Interviewer: What is the target, and where does the binder sit?

Designer: It is a GxxExxY protein. A 79-residue minibinder lies along one of its helices and reaches a neighbouring strand and loops. The structures and binding effects, however plausible, are all computed rather than measured.

Interviewer: The target sequence is: MNTKYESTKVKKDLVFAKESYEIMGIVFKVFKELGFGHKESFFQKALAKSFKDNDFEFREQLRFKVRYKGEDLGIYVLDFLIFNKIILEIKQRNFISSKDIDQLYKYLKAMKLKLGIIITFTSEGVRYKRVVNLD

The starting binder is: MKPPRKNDFTNGKSEYPTDEELSTPEALAAFFLPVYRALVADIRARAAAGETDGRLSPTDRAMLRFLREMIIEALRAAQ

Modelled complex:
Amino acid sequence: MNTKYESTKVKKDLVFAKESYEIMGIVFKVFKELGFGHKESFFQKALAKSFKDNDFEFREQLRFKVRYKGEDLGIYVLDFLIFNKIILEIKQRNFISSKDIDQLYKYLKAMKLKLGIIITFTSEGVRYKRVVNLD
Amino acid sequence: MKPPRKNDFTNGKSEYPTDEELSTPEALAAFFLPVYRALVADIRARAAAGETDGRLSPTDRAMLRFLREMIIEALRAAQ
Repeated sequence: MNTKYESTKVKKDLVFAKESYEIMGIVFKVFKELGFGHKESFFQKALAKSFKDNDFEFREQLRFKVRYKGEDLGIYVLDFLIFNKIILEIKQRNFISSKDIDQLYKYLKAMKLKLGIIITFTSEGVRYKRVVNLD
Repeated sequence: MKPPRKNDFTNGKSEYPTDEELSTPEALAAFFLPVYRALVADIRARAAAGETDGRLSPTDRAMLRFLREMIIEALRAAQ
């Protein structure tokens, strides 16, 4: 196997592996402690508290405007921006769609960020997807 | 100096790794594999003690899947 090719491909997949591990550790713990069936706002508040208790640098409900030729078209709201470099999005549904992935990828490109994580809380556990933007 | 944060994957039985500990694919694999094995052992111990119904909980399943994916990617990068 070509080590150069495999290393490049896997490095792309390993973007912010330590941070992913730390974030997902908190996500799994919060879900384990709260359980399924609560309002999503409870999970979002619990995640924010856990990030704060662990001294994470984060912003929640980050707003940015979409503008076209000087006109405001609307506002996008991010659930979390963590370590000033990782977007964490929480979806209400029990699945993660390709549209969700595409939208997060567009945010990453617009904000020049490398990693976003989409999560959803289901009766069968936490589902997640890492979305990587390397350019 | 603050004490290191407890590792949520090991139910607080180990500390989170430092940036230096996870600086290479080899270091990532060397770290994640024991964590995965410890989680498997803990799941089995809880079942043997009658603390579960013998079924893999949704949270434990998701945690094992995440660790497995990180291990596989790290091992591929180390090759």

Each step swaps binder residues in the reference, the best design so far. What happens with R5G/E73D?

Designer: Binder Arg5, in a loop, forms a salt bridge with target Glu22 and rests against Asn54 and Phe56. Binder Glu73, in helix 3, meets the like-charged target Asp13. Predicted binding is essentially unchanged, so the reference stays. Gly5 only grazes Asn54, and Asp73 still puts acid beside acid. The pose shifts and binder Asp8 pairs with target Lys32, perhaps offsetting the lost bridge.

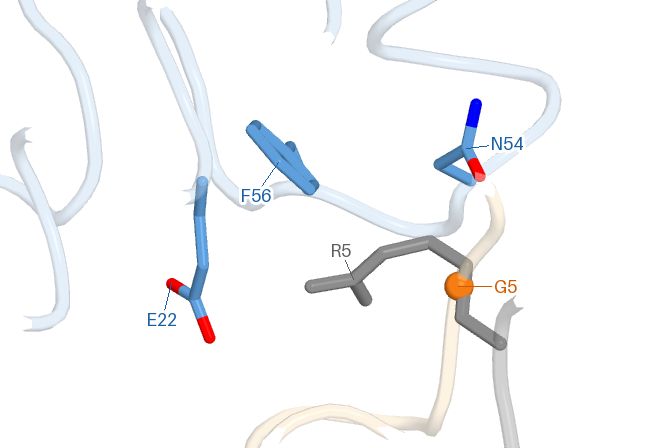
R5G, with the old side chain gray, the new residue orange, and target Glu22, Asn54 and Phe56 blue. Here and below, any dashes link polar atoms that lie close in one sampled model; the description keeps to bonds found in a majority of the models.

Interviewer: What about E69D/R76E?

Designer: In binder helix 3, Glu69 hydrogen-bonds to target Tyr128, while Arg76 has no lasting target contact. The pair is expected to help and becomes the reference. Asp69 keeps the bond and nestles against Tyr128, and binder Glu73 gains a salt bridge with target Arg130. That bridge may contribute, but neither swap can be credited alone.

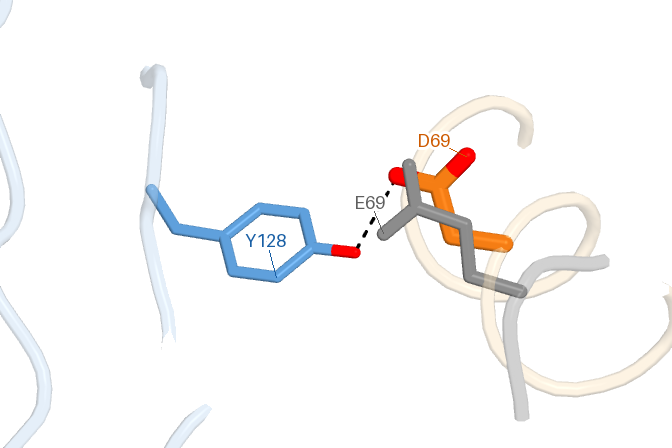
E69D beside target Tyr128.

Interviewer: How does N7V/F9W compare?

Designer: Binder loop residue Asn7 hydrogen-bonds to target Tyr21, and nearby Phe9 covers target Tyr21, Met24, Gly25 and Phe28. The variant is predicted to bind about as well and is not kept. Val7 lets go of the target, while Trp9 loses Met24 but hydrogen-bonds to Tyr21, possibly replacing what asparagine supplies.

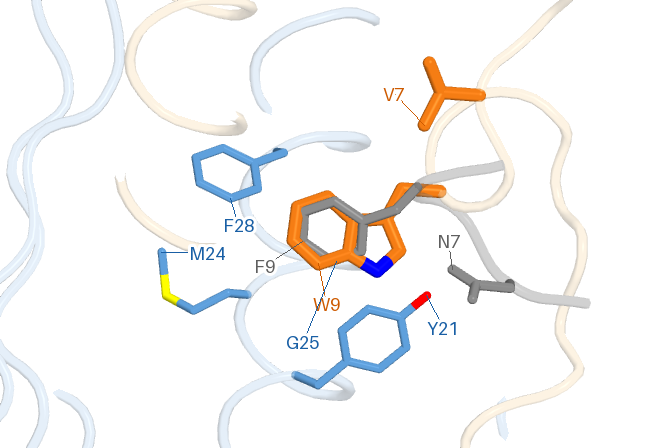
N7V/F9W with target Tyr21, Met24, Gly25 and Phe28.

Interviewer: And F31Y?

Designer: Binder Phe31, in helix 2, leans on target Tyr21. With tyrosine there, the design is predicted to bind far better and becomes the reference. The ring keeps its contact and gains a hydrogen bond to Tyr21. The added hydroxyl probably explains the gain, supplying a polar partner without sacrificing aromatic packing.

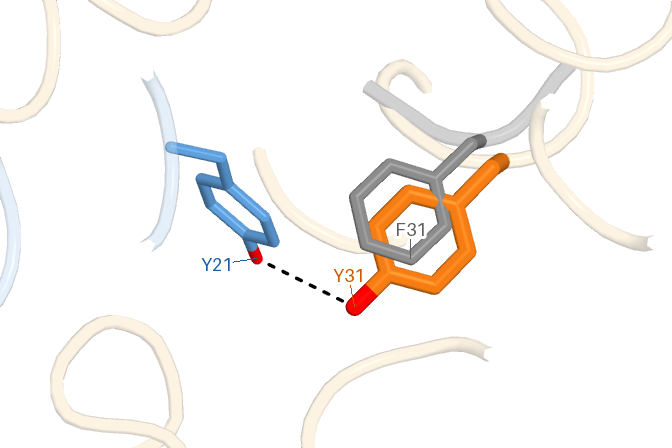
F31Y beside target Tyr21.

Interviewer: What does V35F do?

Designer: Binder Val35, a turn further along helix 2, only brushes target Tyr21. The swap is expected to hurt badly and is dropped. No reliable binding arrangement emerges, so there are no new contacts to interpret. A bulky ring may simply lack room here.

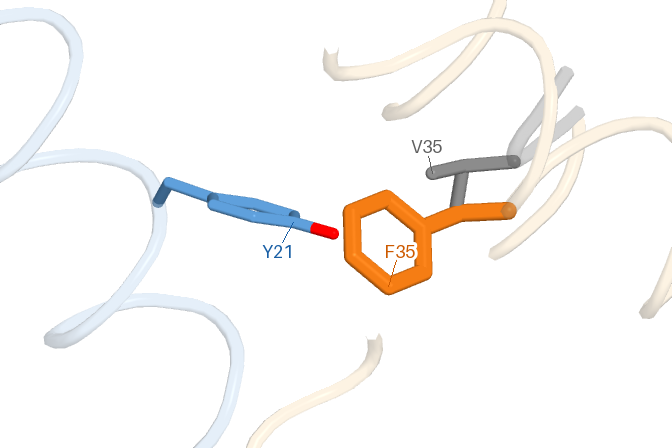
V35F overlaid on the reference pose, with target Tyr21.

Interviewer: What comes of L28F?

Designer: Binder Leu28, also in helix 2, sits against target Leu14 and Ala17. The variant is predicted to bind much worse, so leucine stays. Phenylalanine reaches the same residues, while binder Ala62 loses target Val126 and binder Arg65 moves away from target Arg127. The contacts explain little, though the larger ring might disturb how the helices settle.

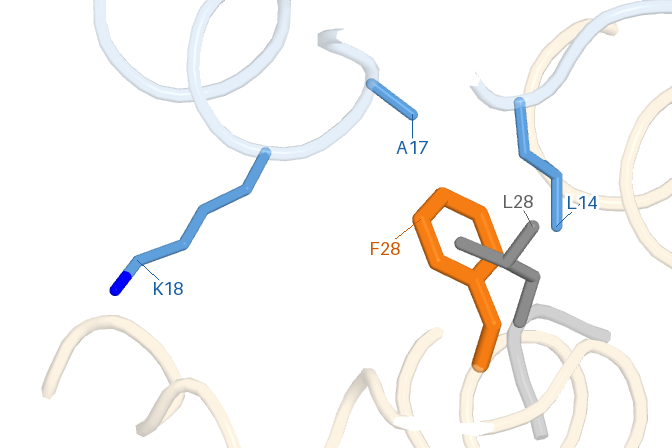
L28F with target Leu14, Ala17 and Lys18.

Interviewer: How about T18D?

Designer: Binder Thr18, in the loop just before helix 1, makes glancing contact with target Lys18. Aspartate is expected to hurt greatly and is not kept. An acid near lysine sounds attractive, but the binder cannot be placed with confidence, and the cause remains unclear.

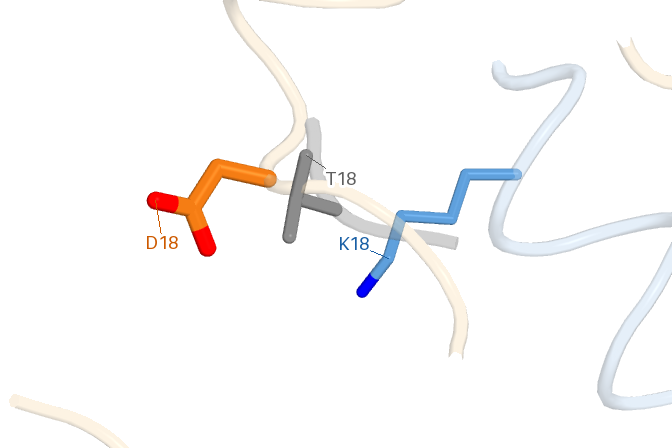
T18D overlaid on the reference pose, with target Lys18.

Interviewer: Where does Y16D/T59I lead?

Designer: Binder loop residue Tyr16 lies against target Tyr21 and Glu22, and binder Thr59, in helix 3, meets target Lys32. This pair is predicted to bind worse, leaving the reference unchanged. Ile59 spreads across target Phe31, Lys32 and Phe36, but Asp16 gives up the ring's packing and brings negative charge near Glu22. That cost may outweigh any benefit from isoleucine.

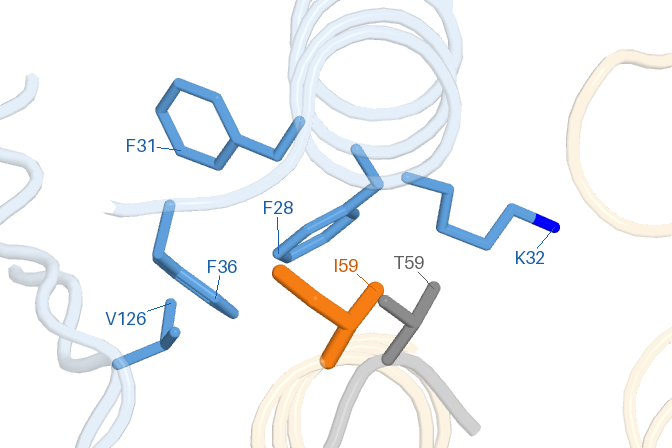
T59I with target Phe28, Phe31, Lys32, Phe36 and Val126.

Interviewer: And F9R/A77E?

Designer: Binder Phe9 occupies the largely nonpolar patch around target Met24 and Phe28, while binder Ala77, late in helix 3, skims target Asp13. Much worse binding is predicted, and both swaps are dropped. There is no trustworthy pose. Burying arginine's charge could be costly, as could placing glutamate near Asp13, but this step cannot separate them.

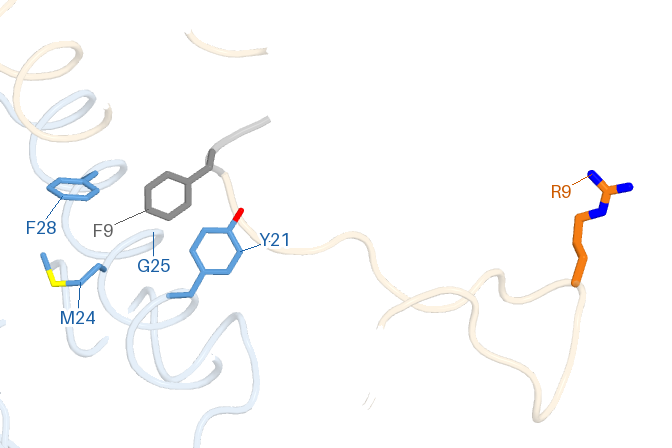
F9R overlaid on the reference pose, with target Tyr21, Met24, Gly25 and Phe28.

Interviewer: What happens with R5K?

Designer: In the current reference, binder Arg5 touches and hydrogen-bonds to target Asn54. Lysine is expected to hurt, so arginine remains. Lys5 keeps the charge but hardly reaches Asn54. Arginine's broad hydrogen-bonding tip may matter in this pose, although the earlier glycine variant, with its second swap and shifted pose, manages without it.

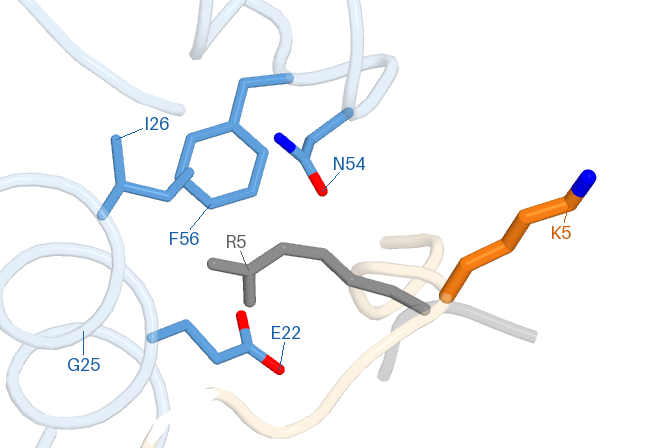
R5K with target Glu22, Gly25, Ile26, Asn54 and Phe56.

Interviewer: How does Y16F/A62S fare?

Designer: Binder Tyr16 contacts target Tyr21 and Glu22, and binder Ala62, in helix 3, contacts target Phe28 and Val126. The combination is predicted to bind far worse and is set aside. Both new residues retain those neighbours, and Ser62 adds a hydrogen bond to the Val126 backbone. Binder Arg46 also approaches the like-charged target Lys32, but the contacts do not clearly explain so large a loss.

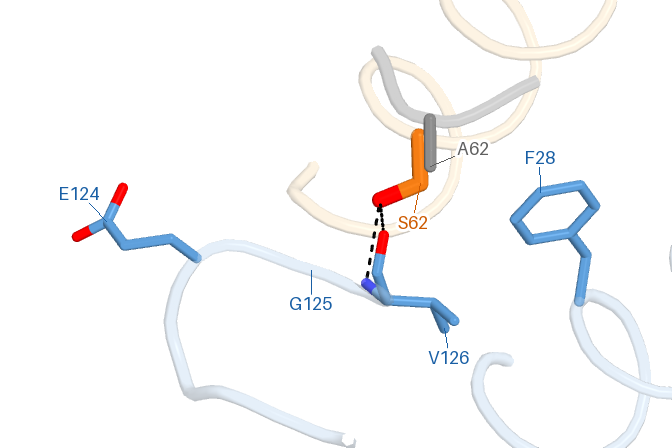
A62S with target Phe28, Glu124, Gly125 and Val126.

Interviewer: What about V35G/A38D?

Designer: Both lie in binder helix 2, where Val35 grazes target Tyr21 and Ala38 has no regular target partner. Together they are expected to hurt severely, and neither is kept. The binder's placement becomes uncertain. Glycine can loosen a helix and aspartate tolerates burial poorly, so the binder's own fold may suffer.

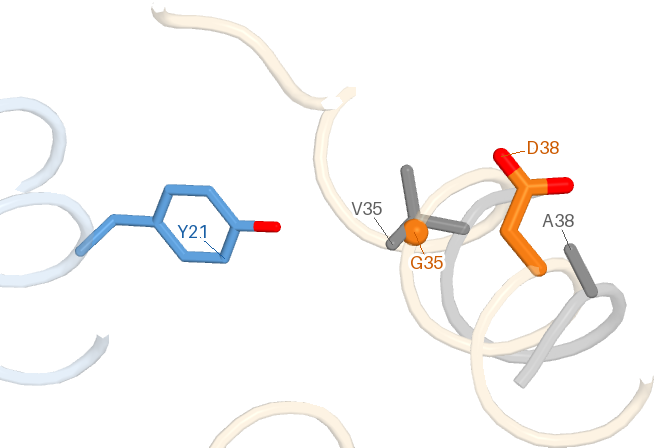
V35G/A38D overlaid on the reference pose, with target Tyr21.

Interviewer: And P58H?

Designer: Binder Pro58, early in helix 3, rests on target loop residue Glu124. The swap looks neutral for predicted binding, so proline stays. Histidine hydrogen-bonds to the backbone of target Ser123 and Glu124 and touches Gly125, while binder Ala62 loses target Val126. These changes may cancel.

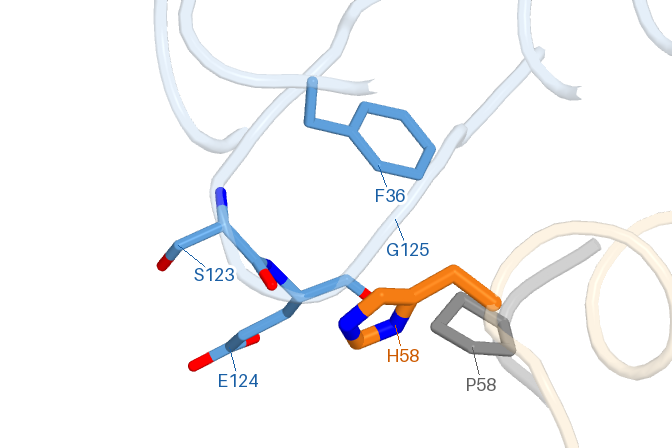
P58H with target Phe36, Ser123, Glu124 and Gly125.

Interviewer: What does Y16V/R65M do?

Designer: Binder Tyr16 spans target Tyr21 and Glu22, and binder Arg65, in helix 3, sits near the similarly positive target Arg127. The result is predicted to bind much worse and is discarded. Met65 removes that repulsion but scarcely meets target Tyr128, and Val16 reaches only Glu22. Losing the ring against Tyr21 is a plausible cause, though it is not isolated.

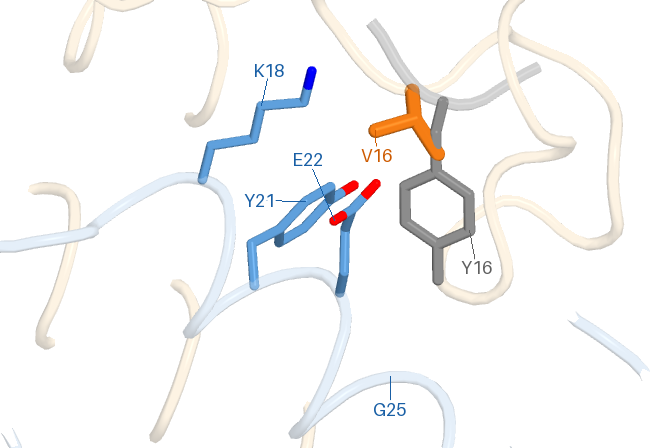
Y16V with target Lys18, Tyr21, Glu22 and Gly25.

Interviewer: How does D8V/D69E compare?

Designer: Binder loop residue Asp8 lies against target Gly25 and Lys29, and binder Asp69 hydrogen-bonds to target Tyr128. Better binding is predicted, making this the reference. Val8 and the restored Glu69 keep those contacts, while binder Arg5 gains hydrogen bonds to the backbone of target Asn54 and Asp55. Valine may suit the surface formed by glycine and lysine's hydrocarbon stem, but the gain belongs to the pair.

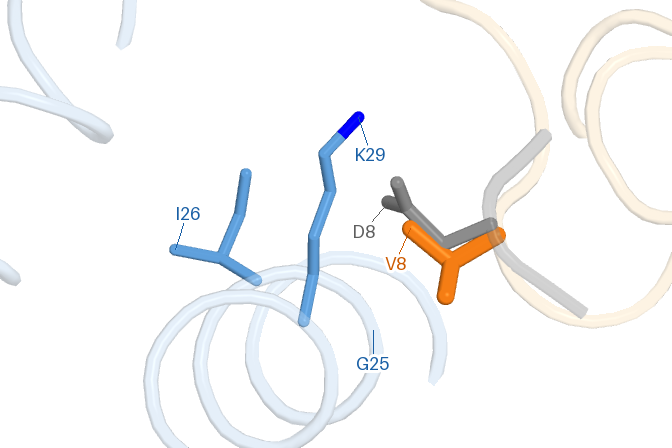
D8V with target Gly25, Ile26 and Lys29.

Interviewer: What comes of T18E/E69F?

Designer: Binder Thr18 brushes target Lys18, and binder Glu69 holds the hydrogen bond to target Tyr128. These swaps are expected to hurt substantially, so the reference stands. Glu18 still hardly meets Lys18, and Phe69 trades the bond for contact with target Arg130. Binder Phe9 and Pro17 also lose target Met24 and Tyr21, respectively. Either the missing bond or the loosened loop could be responsible.

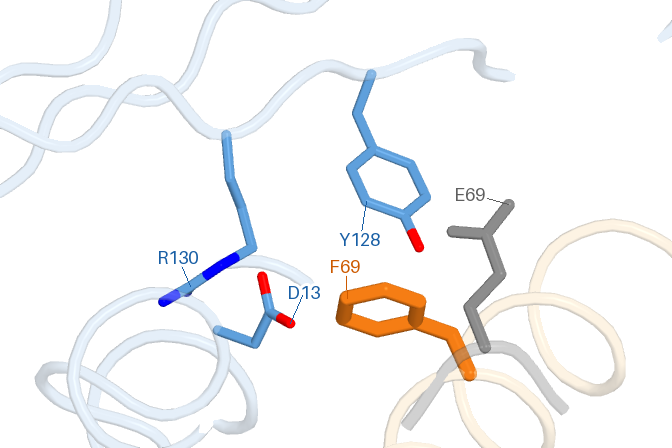
E69F with target Asp13, Tyr128 and Arg130.

Interviewer: And A62S by itself?

Designer: Binder Ala62 now sits against target Phe28. Serine is expected to help and joins the reference. It preserves that contact and hydrogen-bonds to the backbone of target Val126. Binder Arg61 also bonds to the backbone of target Glu124, and binder Pro58 reaches target Phe31. The small hydroxyl probably secures helix 3 against the strand. This points to Y16F as the liability in the earlier pair, although the background differs.

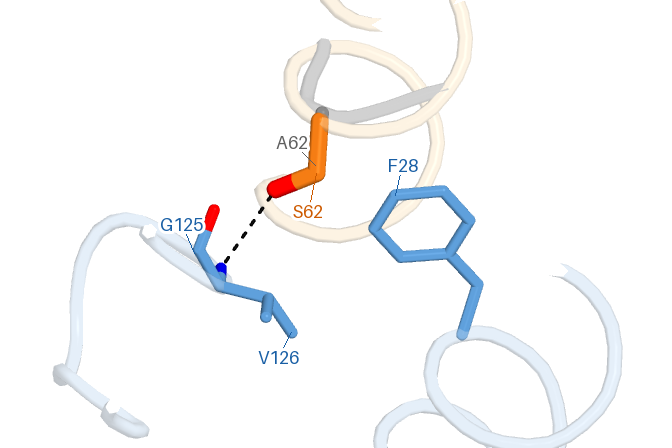
A62S with target Phe28, Gly125 and Val126.

Interviewer: What happens with E73M/A77S?

Designer: In binder helix 3, Glu73 adjoins target Asp13, and Ala77 now touches target Val10. Predicted binding stays about level, and neither swap is kept. Met73 meets Asp13 without the repulsion, while Ser77 loses Val10, so a benefit may be balancing a cost.

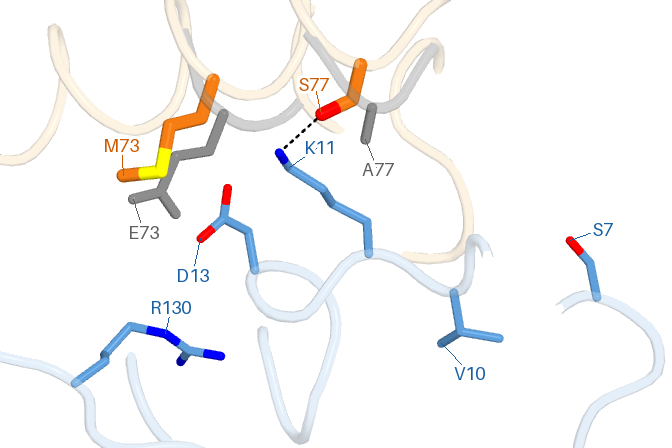
E73M/A77S with target Ser7, Val10, Lys11, Asp13 and Arg130.

Interviewer: Which design ranks best overall?

Designer: The one carrying D8V/F31Y/A62S/R76E, with position 69 back at glutamate. It is predicted to bind far better than the start, with a confidently modelled interface.

Its sequence is: MKPPRKNVFTNGKSEYPTDEELSTPEALAAYFLPVYRALVADIRARAAAGETDGRLSPTDRSMLRFLREMIIEALEAAQ

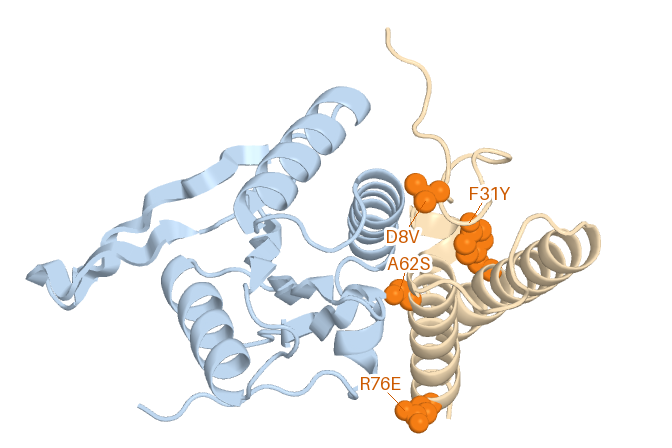
The final complex, with the target pale blue, the binder pale orange, and side chains that differ from the start as orange spheres.

Interviewer: So what does this target want from a binder?

Designer: The predictions favor surrounding target Tyr21 with rings and hydrogen-bond partners: binder Asn7, Phe9, Tyr16, Tyr31 and Phe32. Tyrosine at 31 gives the clearest single gain, and every variant replacing Tyr16 ranks lower, though each carries another swap. Binder Phe9 and Phe66 cover the nonpolar patch at target Met24 and Phe28.

Along the target strand, they favor serine at binder position 62 to reach the backbone, and an acid at 69, where either length bonds to target Tyr128. In the binder's loop, arginine outranks lysine at 5, and valine fits at 8.

They argue against phenylalanine at binder positions 28 and 35 and aspartate at 18. Paired swaps also cast doubt on charge at 9 or 38, glycine at 35 and phenylalanine at 69. Relieving like-charge contacts at 65 or 73 brings no net gain in the pairs tried. The best-supported predicted gains come from adding a hydroxyl that finds a partner while the existing packing stays intact.